Shaping a nanobody to a nitrogen regulatory protein PII

A surface that sets charged groups beside hydrophobic ones poses a chemical problem: a binder must cover the nonpolar patches without leaving nearby charges stripped of water and unpartnered. This site on nitrogen regulatory protein PII, from Spirochaetaceae, is such a surface, formed by helices and adjoining loops. All structures and outcomes here come from computation, and none from experiment.

Target sequence: MQQRIEIILNQAVEEDLFDRFQAHNVGTRYTKIAPAFGKGRSGERHGDHIWPEENLVLIMYCSTEEGERIIQAAREVKQLFPNEGIKLYTMPAENIQL

Starting nanobody: QVQLVESGGGLVQAGASLRLSCAASGSILTFRNSAIGWYRQAPGKQRELVAAIENADGSTNYADSVKGRFTISRDRAKNMVYLQMNSLKPEDTAVYYCNFKKSSRGLYFESWGQGTQVTVSS

Computed backbone of the complex, before any changes:
């Protein structure tokens, strides 16, 4: 069973998230969309002189087992920085052979 | 939540040894740009660094007053940090606190344990 994992996060914790991916031996295949701009409960992220930090989006397709470890890695970052915006969504995915 | 729980304190005679342990929650000892260590505070004095480990490379830093007598170590698999205290002196009497520090781009996290009392009598 494959799933798509989408993580929206502040760039301030990007290095920490990838550190956790490495610690759990996950997340070696991803697509990163940066910069990303939006508004959430943790505040605005605009990439300007008032709010210089930006968001980014990671998109990963993985097994359920790898997905559990990716989620755990994200939880470890959130544990240290609970007020920083980090959102994780998952959905079923079917890999269509081309 | 990061929790740090110290143990191993007590009353000992001068010249004795004591080993402090700090149990840390989660896998925090593997975060880059972080440090784990021990501080102490004697009555009427400010809290001072005793020993610390930089988690990225395992390098250590000691207060001059404890060099050669104290050794800090960690077990990352068990999320434990230890302070081996040899040749204890009455001047080492203090509450000993475990401390974790993590910095990121523009962010800072710090956590302290509740402390464990070490008393060294003559």

Numbering is sequential along each chain, and residues belong to the nanobody unless marked as the target's. Initially, CDR1 meets target Asp19, Arg20, Glu76 and Leu80, while CDR3 covers target Ala12, Asp16, Leu80, Phe81 and Glu84. Each variant is made from, and compared with, the best design so far, called the baseline.

Variant 1. The CDR3 substitution p.Ser104Pro is expected to hurt. Ser104 hydrogen-bonds to target Asp16 and rests against target Phe81, whereas the variant cannot be placed reliably. Proline removes the hydroxyl and constrains the backbone, and either change could be responsible.

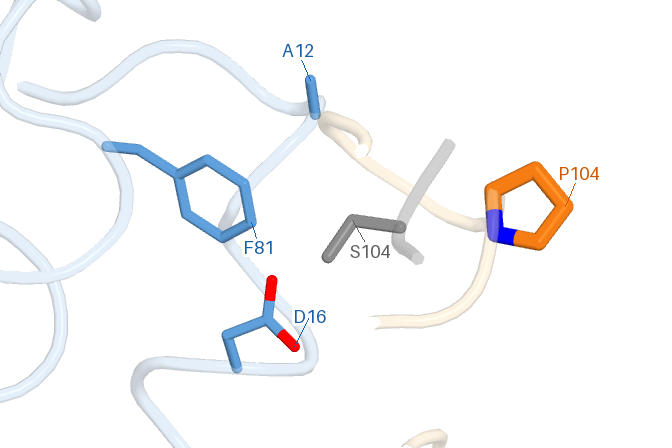
Position 104 in p.Ser104Pro, overlaid on the earlier pose near target Ala12, Asp16 and Phe81, with the old side chain gray, the new orange and target residues blue. Dashes in these pictures mark polar contacts in a single prediction; the discussion ignores those that don't recur across predictions.

Variant 2. With p.Lys102Tyr/p.Leu107Met in CDR3, predicted affinity rises. Tyr102 trades lysine's salt bridge to target Asp16 for a hydrogen bond and packing, retaining target Leu80 and Phe81. Flexible Met107 keeps leucine's contacts and adds target Val13 and Asp16. Broader coverage plausibly outweighs small losses elsewhere, though neither substitution is isolated. Both enter the baseline.

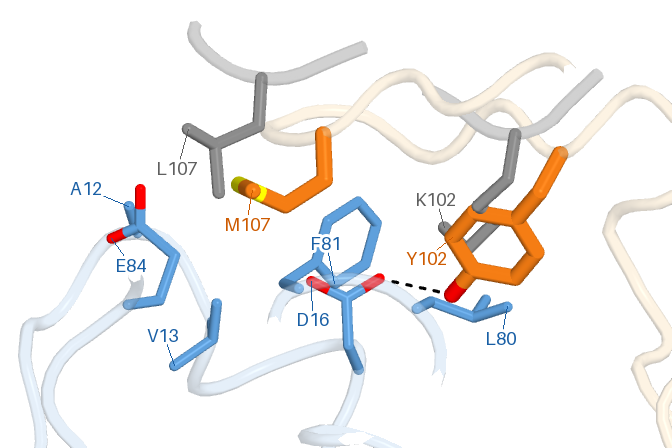
p.Lys102Tyr/p.Leu107Met among target Val13, Asp16, Leu80 and Phe81.

Variant 3. For p.Tyr102His/p.Phe109Ala, predicted affinity is far lower, and no dependable pose emerges. Both original CDR3 rings lie against target Leu80 and Phe81, so shrinking them together probably uncovers this hydrophobic patch.

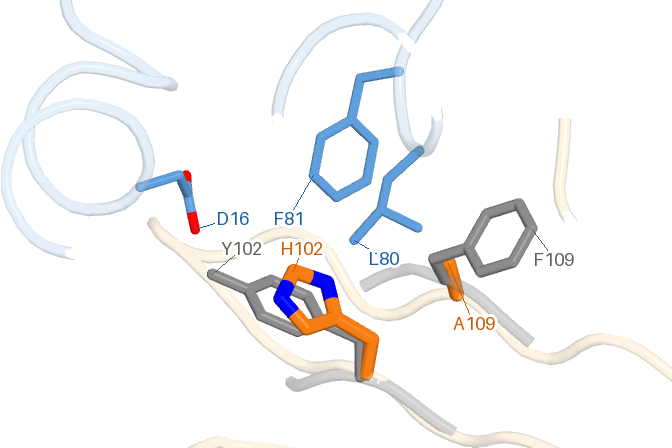
p.Tyr102His/p.Phe109Ala overlaid on the earlier pose, with target Asp16, Leu80 and Phe81.

Variant 4. Combining p.Phe100Val/p.Tyr102Phe/p.Arg105Lys/p.Gly106Gln weakens the modelled interaction. The nanobody sits differently: Phe102 leaves the site for target Pro52, and the other three new CDR3 residues find no lasting partner. Arg105's salt bridge to target Glu15 disappears, but no single cause can be assigned.

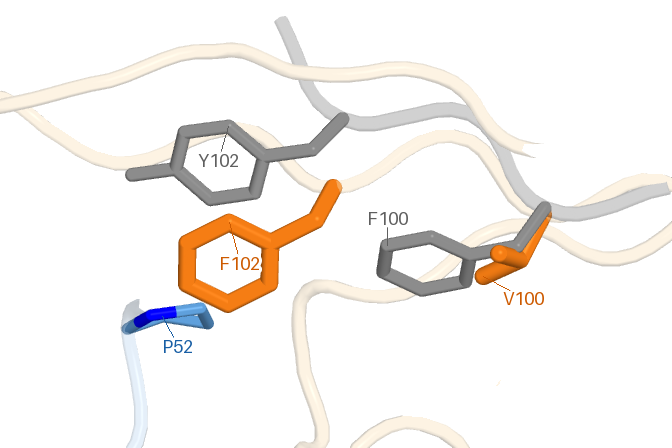
p.Phe100Val/p.Tyr102Phe near target Pro52, with the old binder overlaid on the new pose.

Variant 5. The predicted effect of p.Gly106His is positive. Glycine only grazes target Ala12 and Glu15, while the histidine ring settles against target Ala12. That added packing apparently matters more than the Arg105 salt bridge, which is lost. His106 is carried forward.

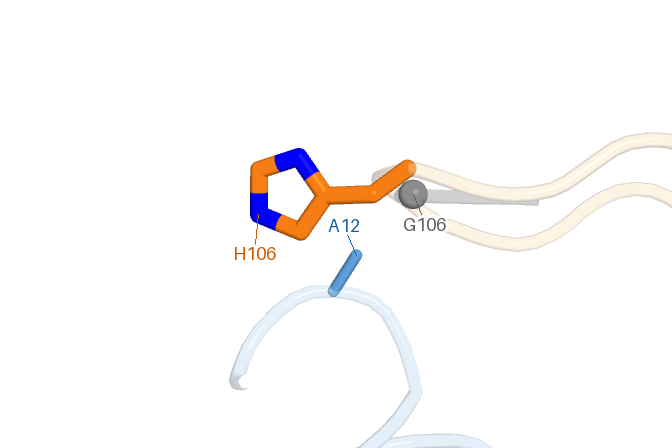
p.Gly106His beside target Ala12.

Variant 6. With p.Tyr108Gly, predicted affinity falls. Either residue hardly reaches target Phe81, so the contacts offer no explanation. Glycine may loosen CDR3.

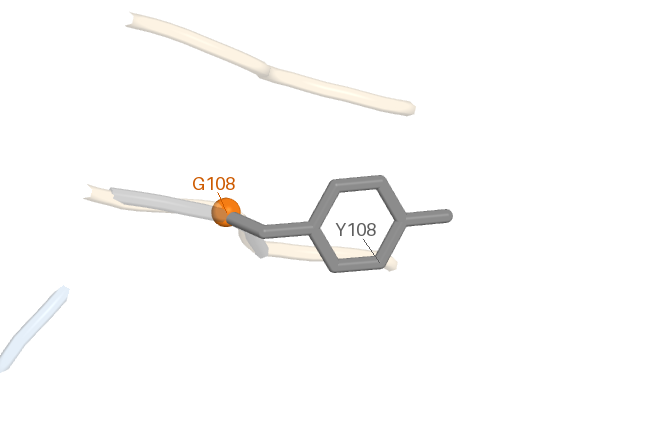
p.Tyr108Gly, with no target residue near enough to draw.

Variant 7. The CDR1 pair p.Phe31Tyr/p.Ile36Leu leaves predicted affinity about the same. Tyr31 still lies against target Arg20 and Leu80, and hydrogen-bonds to target Gln79 and the backbone of target Glu76. These bonds may merely repay the cost of taking the hydroxyl out of water. Position 36 stays clear of the target, and the baseline stands.

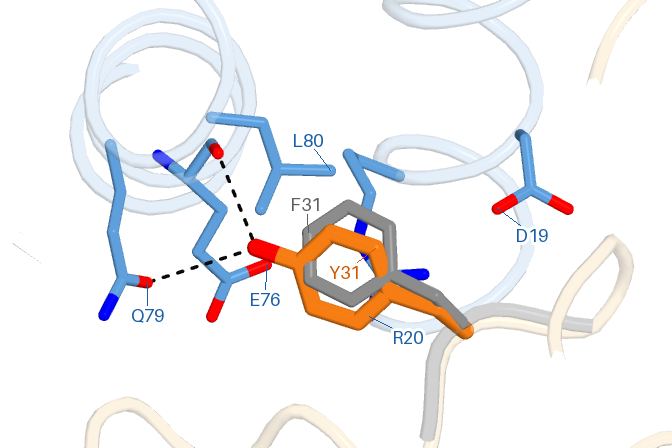
p.Phe31Tyr with target Arg20, Glu76, Gln79 and Leu80.

Variant 8. The set p.Phe31Tyr/p.His106Gly/p.Met107Leu/p.Phe109Tyr is expected to hurt greatly. Tyr31 makes its hydrogen bonds and Tyr109 preserves phenylalanine's packing. However, Gly106 releases target Ala12, and Leu107 holds only target Val13 and Phe81. Thinner coverage of these target loops is the likeliest cause.

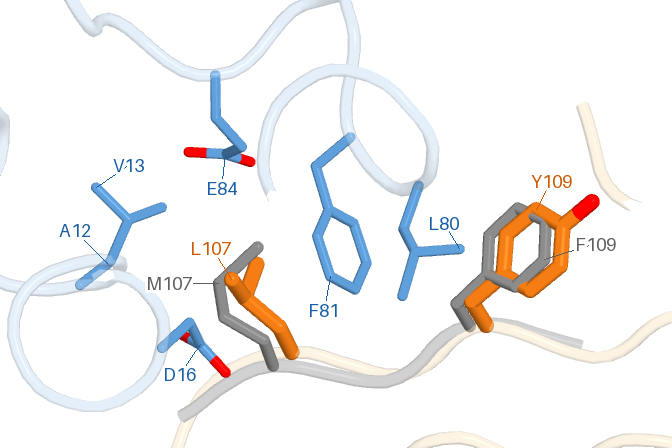
p.Met107Leu/p.Phe109Tyr with target Ala12, Val13, Leu80 and Phe81.

Variant 9. Under p.Ser104Arg, predicted affinity falls sharply. Serine's hydrogen bond to target Asp16 gives way to an uncertain pose. Although arginine complements the acid's charge, it is probably too bulky here.

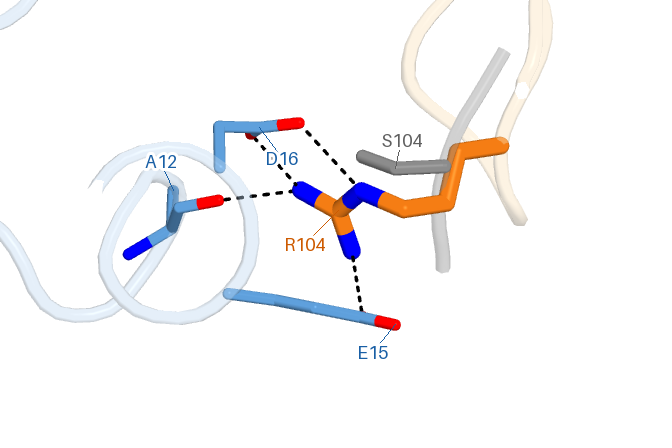
p.Ser104Arg near target Ala12, Glu15 and Asp16.

Variant 10. For p.Ile28Thr/p.Phe31Tyr/p.Arg105Gly/p.Tyr108Met, the modelled interaction gets much weaker. Thr28 loses isoleucine's faint contact with target Gln79 and Leu80. Otherwise, Tyr31 forms its bonds, Gly105 keeps the backbone bond to target Glu15, and Met108 remains peripheral. These small contact changes do not explain so large a decline.

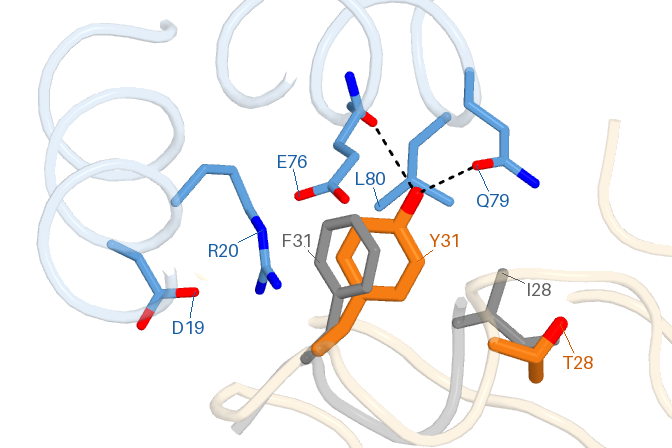
p.Ile28Thr/p.Phe31Tyr with target Arg20, Glu76, Gln79 and Leu80.

Variant 11. With p.Thr30Ile/p.Phe31Tyr/p.Ile36Leu/p.Phe109Tyr, predicted affinity is higher. Ile30 gives up threonine's side-chain hydrogen bond to target Arg20, keeps the backbone bond, and packs against target Arg20 and Glu76, whose side chains have nonpolar stems. Tyr31 bonds as before, and Tyr109 covers target Leu80 and Phe81. Gln1, Ser27 and Phe100 gain contacts with target Pro82, Gln79 and Leu80, respectively. Since the substitutions at 31 and 36 were neutral together, Ile30 or Tyr109 may supply the gain. All four join the baseline.

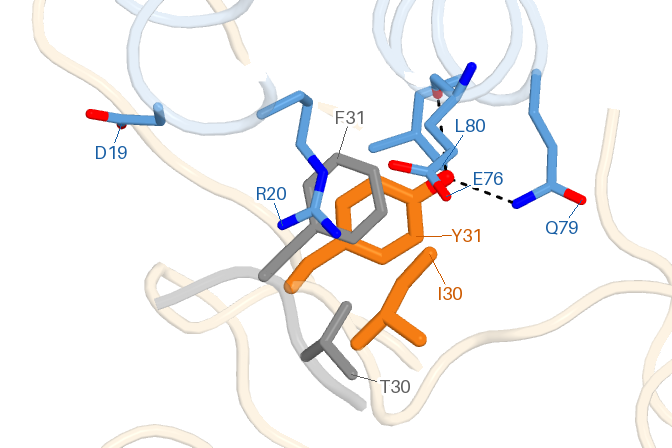
p.Thr30Ile/p.Phe31Tyr with target Arg20, Glu76, Gln79 and Leu80.

Variant 12. The predicted effect of p.Ser104Asn/p.Tyr109Asn is strongly negative. Asn104 still bonds to target Asp16, and the asparagines add bonds to the backbones of target Ala12 and Leu80. Yet position 109 no longer packs on target Leu80, and Gln1, Ser27 and Arg105 lose backbone bonds. New polar contacts seem a poor exchange for an aromatic ring.

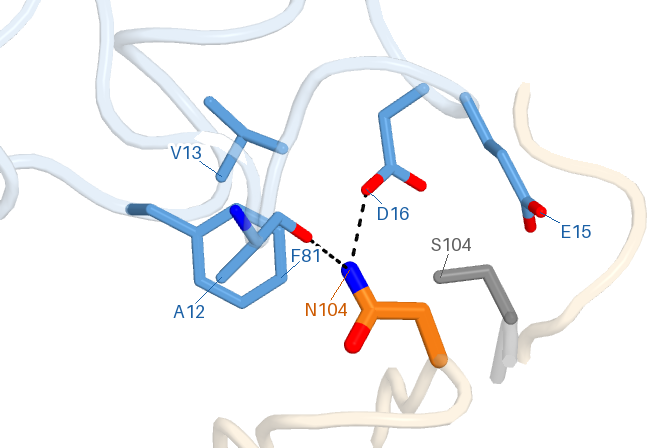
Position 104 in p.Ser104Asn, with target Ala12, Glu15 and Asp16.

Variant 13. Predicted affinity under p.Tyr31Phe/p.Tyr102Trp is much lower, with no trustworthy pose. Both hydroxyls are removed. Earlier baselines accommodate Phe31, so suspicion falls on the larger Trp102 failing to fit beside target Asp16.

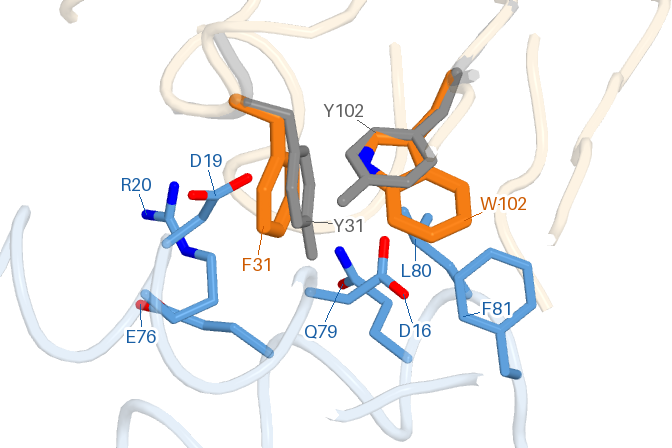
p.Tyr31Phe/p.Tyr102Trp overlaid on the earlier pose, with target Asp16, Glu76, Gln79 and Phe81.

Variant 14. With p.Ser27Gln/p.Tyr31Leu/p.Tyr102Trp/p.Ser104Val, the modelled interaction gets far weaker and the placement is uncertain. The variant removes both hydroxyls serving target Asp16, along with the ring at 31. Any of these losses could contribute.

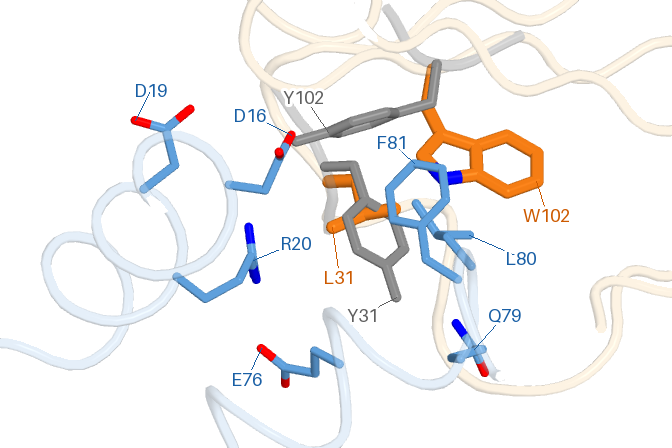
p.Tyr31Leu/p.Tyr102Trp overlaid on the earlier pose, with target Asp16, Arg20, Leu80 and Phe81.

Variant 15. The pair p.Gly26Ser/p.His106Asp is expected to hurt. In CDR1, Ser26 gains a hydrogen bond to target Gln79, but Val2 and Ser27 lose their hold on it, and Gln1 leaves target Pro82. Asp106 still touches target Ala12, although its charge may be unwelcome near target Glu15 and Asp16.

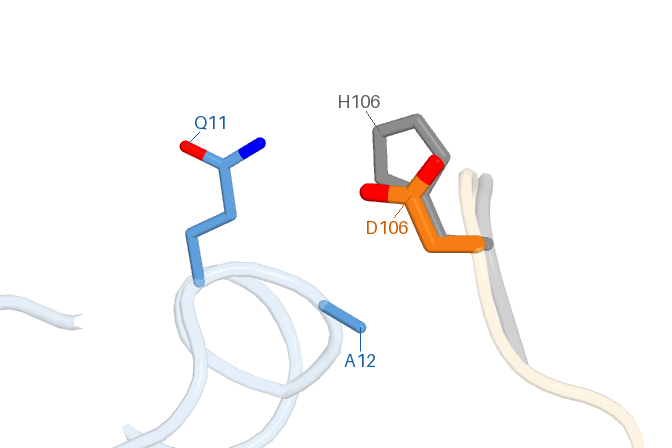
p.His106Asp beside target Gln11 and Ala12.

Variant 16. With p.Tyr102Phe alone, predicted affinity falls steeply and no reliable pose remains. Only the hydroxyl is removed, which suggests that its hydrogen bond to target Asp16 is central and that a bare ring suits this carboxylate poorly.

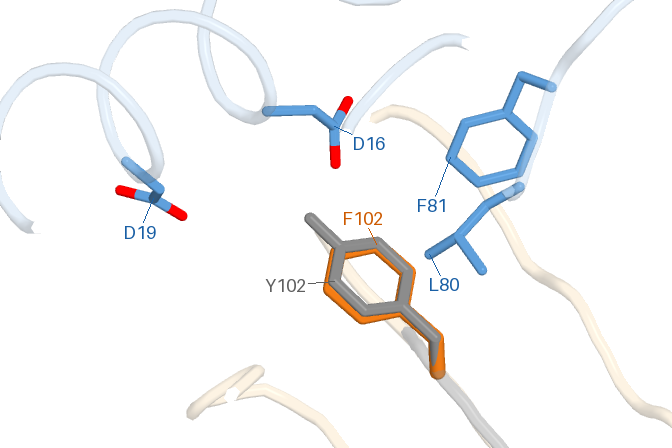
p.Tyr102Phe overlaid on the earlier pose, with target Asp16, Leu80 and Phe81.

Variant 17. The predicted effect of p.Tyr109Trp is negative. Tryptophan retains packing with target Leu80 and Phe81 and bonds to the former's backbone, but Gln1 loses its backbone bond to target Gln79. The larger ring may nudge the nanobody out of position.

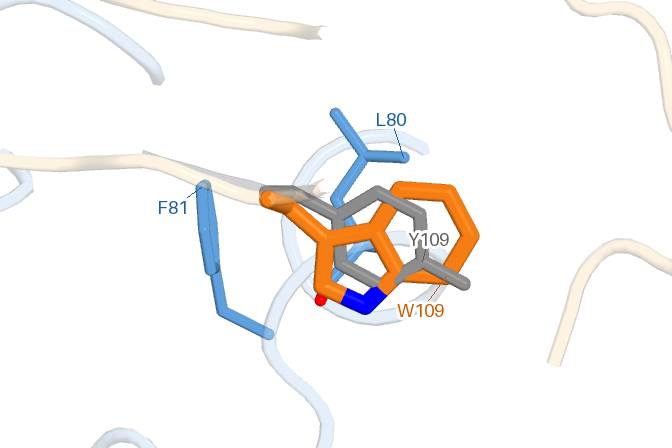
p.Tyr109Trp beside target Leu80 and Phe81.

Variant 18. For p.Ser27Leu/p.Phe100Pro/p.Ser104Tyr/p.Arg105Tyr, predicted affinity is far lower. The original residues touch target Gln79, Leu80, Asp16 and Glu15, respectively, while the variant has no convincing pose. Crowding at 104 and backbone strain from Pro100 are both plausible causes.

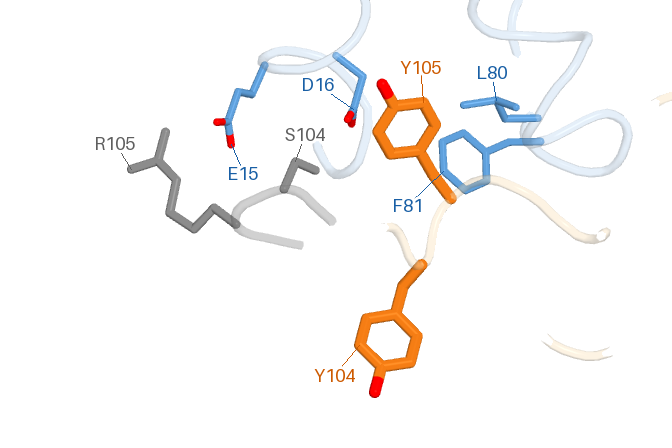
p.Ser104Tyr/p.Arg105Tyr overlaid on the earlier pose, with target Glu15, Asp16 and Phe81.

Variant 19. The reversions p.Ile30Thr/p.Tyr102Lys are expected to hurt considerably. Thr30 hydrogen-bonds to target Arg20 but lacks isoleucine's packing. Lys102 restores the salt bridge to target Asp16 but loses target Phe81, and Gln1 and Val2 also shed packing. The regained polar bonds apparently cannot replace that coverage.

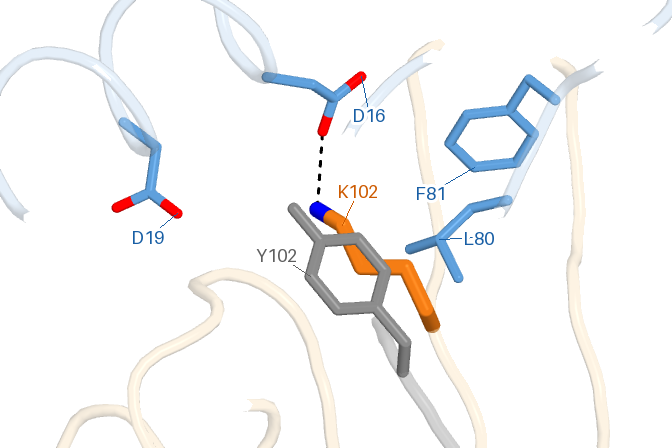
p.Tyr102Lys with target Asp16, Leu80 and Phe81.

The best design overall is variant 11, carrying p.Thr30Ile/p.Phe31Tyr/p.Ile36Leu/p.Lys102Tyr/p.Gly106His/p.Leu107Met/p.Phe109Tyr. Its predicted affinity is far higher than the starting nanobody's, and its modelled interface is moderately confident.

Final sequence: QVQLVESGGGLVQAGASLRLSCAASGSILIYRNSALGWYRQAPGKQRELVAAIENADGSTNYADSVKGRFTISRDRAKNMVYLQMNSLKPEDTAVYYCNFKYSSRHMYYESWGQGTQVTVSS

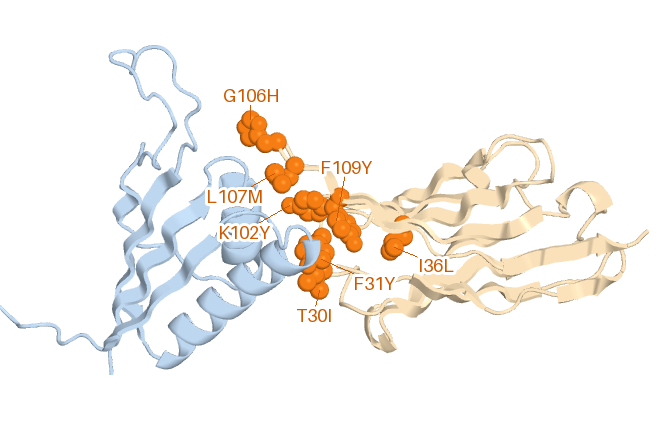
The final complex, with the target pale blue, the binder pale orange and side chains that differ from the start as orange spheres.

Against this target, the predictions favor covering its Leu80 and Phe81 while giving its Asp16 polar partners. Tyr102 does both, supported by a small serine at 104 and phenylalanine or tyrosine at 109. Histidine at 106 suits target Ala12, and the best designs extend across the target's loops with methionine at 107. In CDR1, the favored combination lays isoleucine at 30 and an aromatic ring at 31 against target Arg20 and Glu76, with the nanobody's N-terminus resting on target Gln79.

The predictions disfavor losing the hydroxyl at 102, proline or arginine at 104, glycine at 108, and tryptophan at 109. Small residues at 109 also fare badly, though they appear only in combinations. Above all, they argue against gaining a hydrogen bond or salt bridge at the expense of established packing.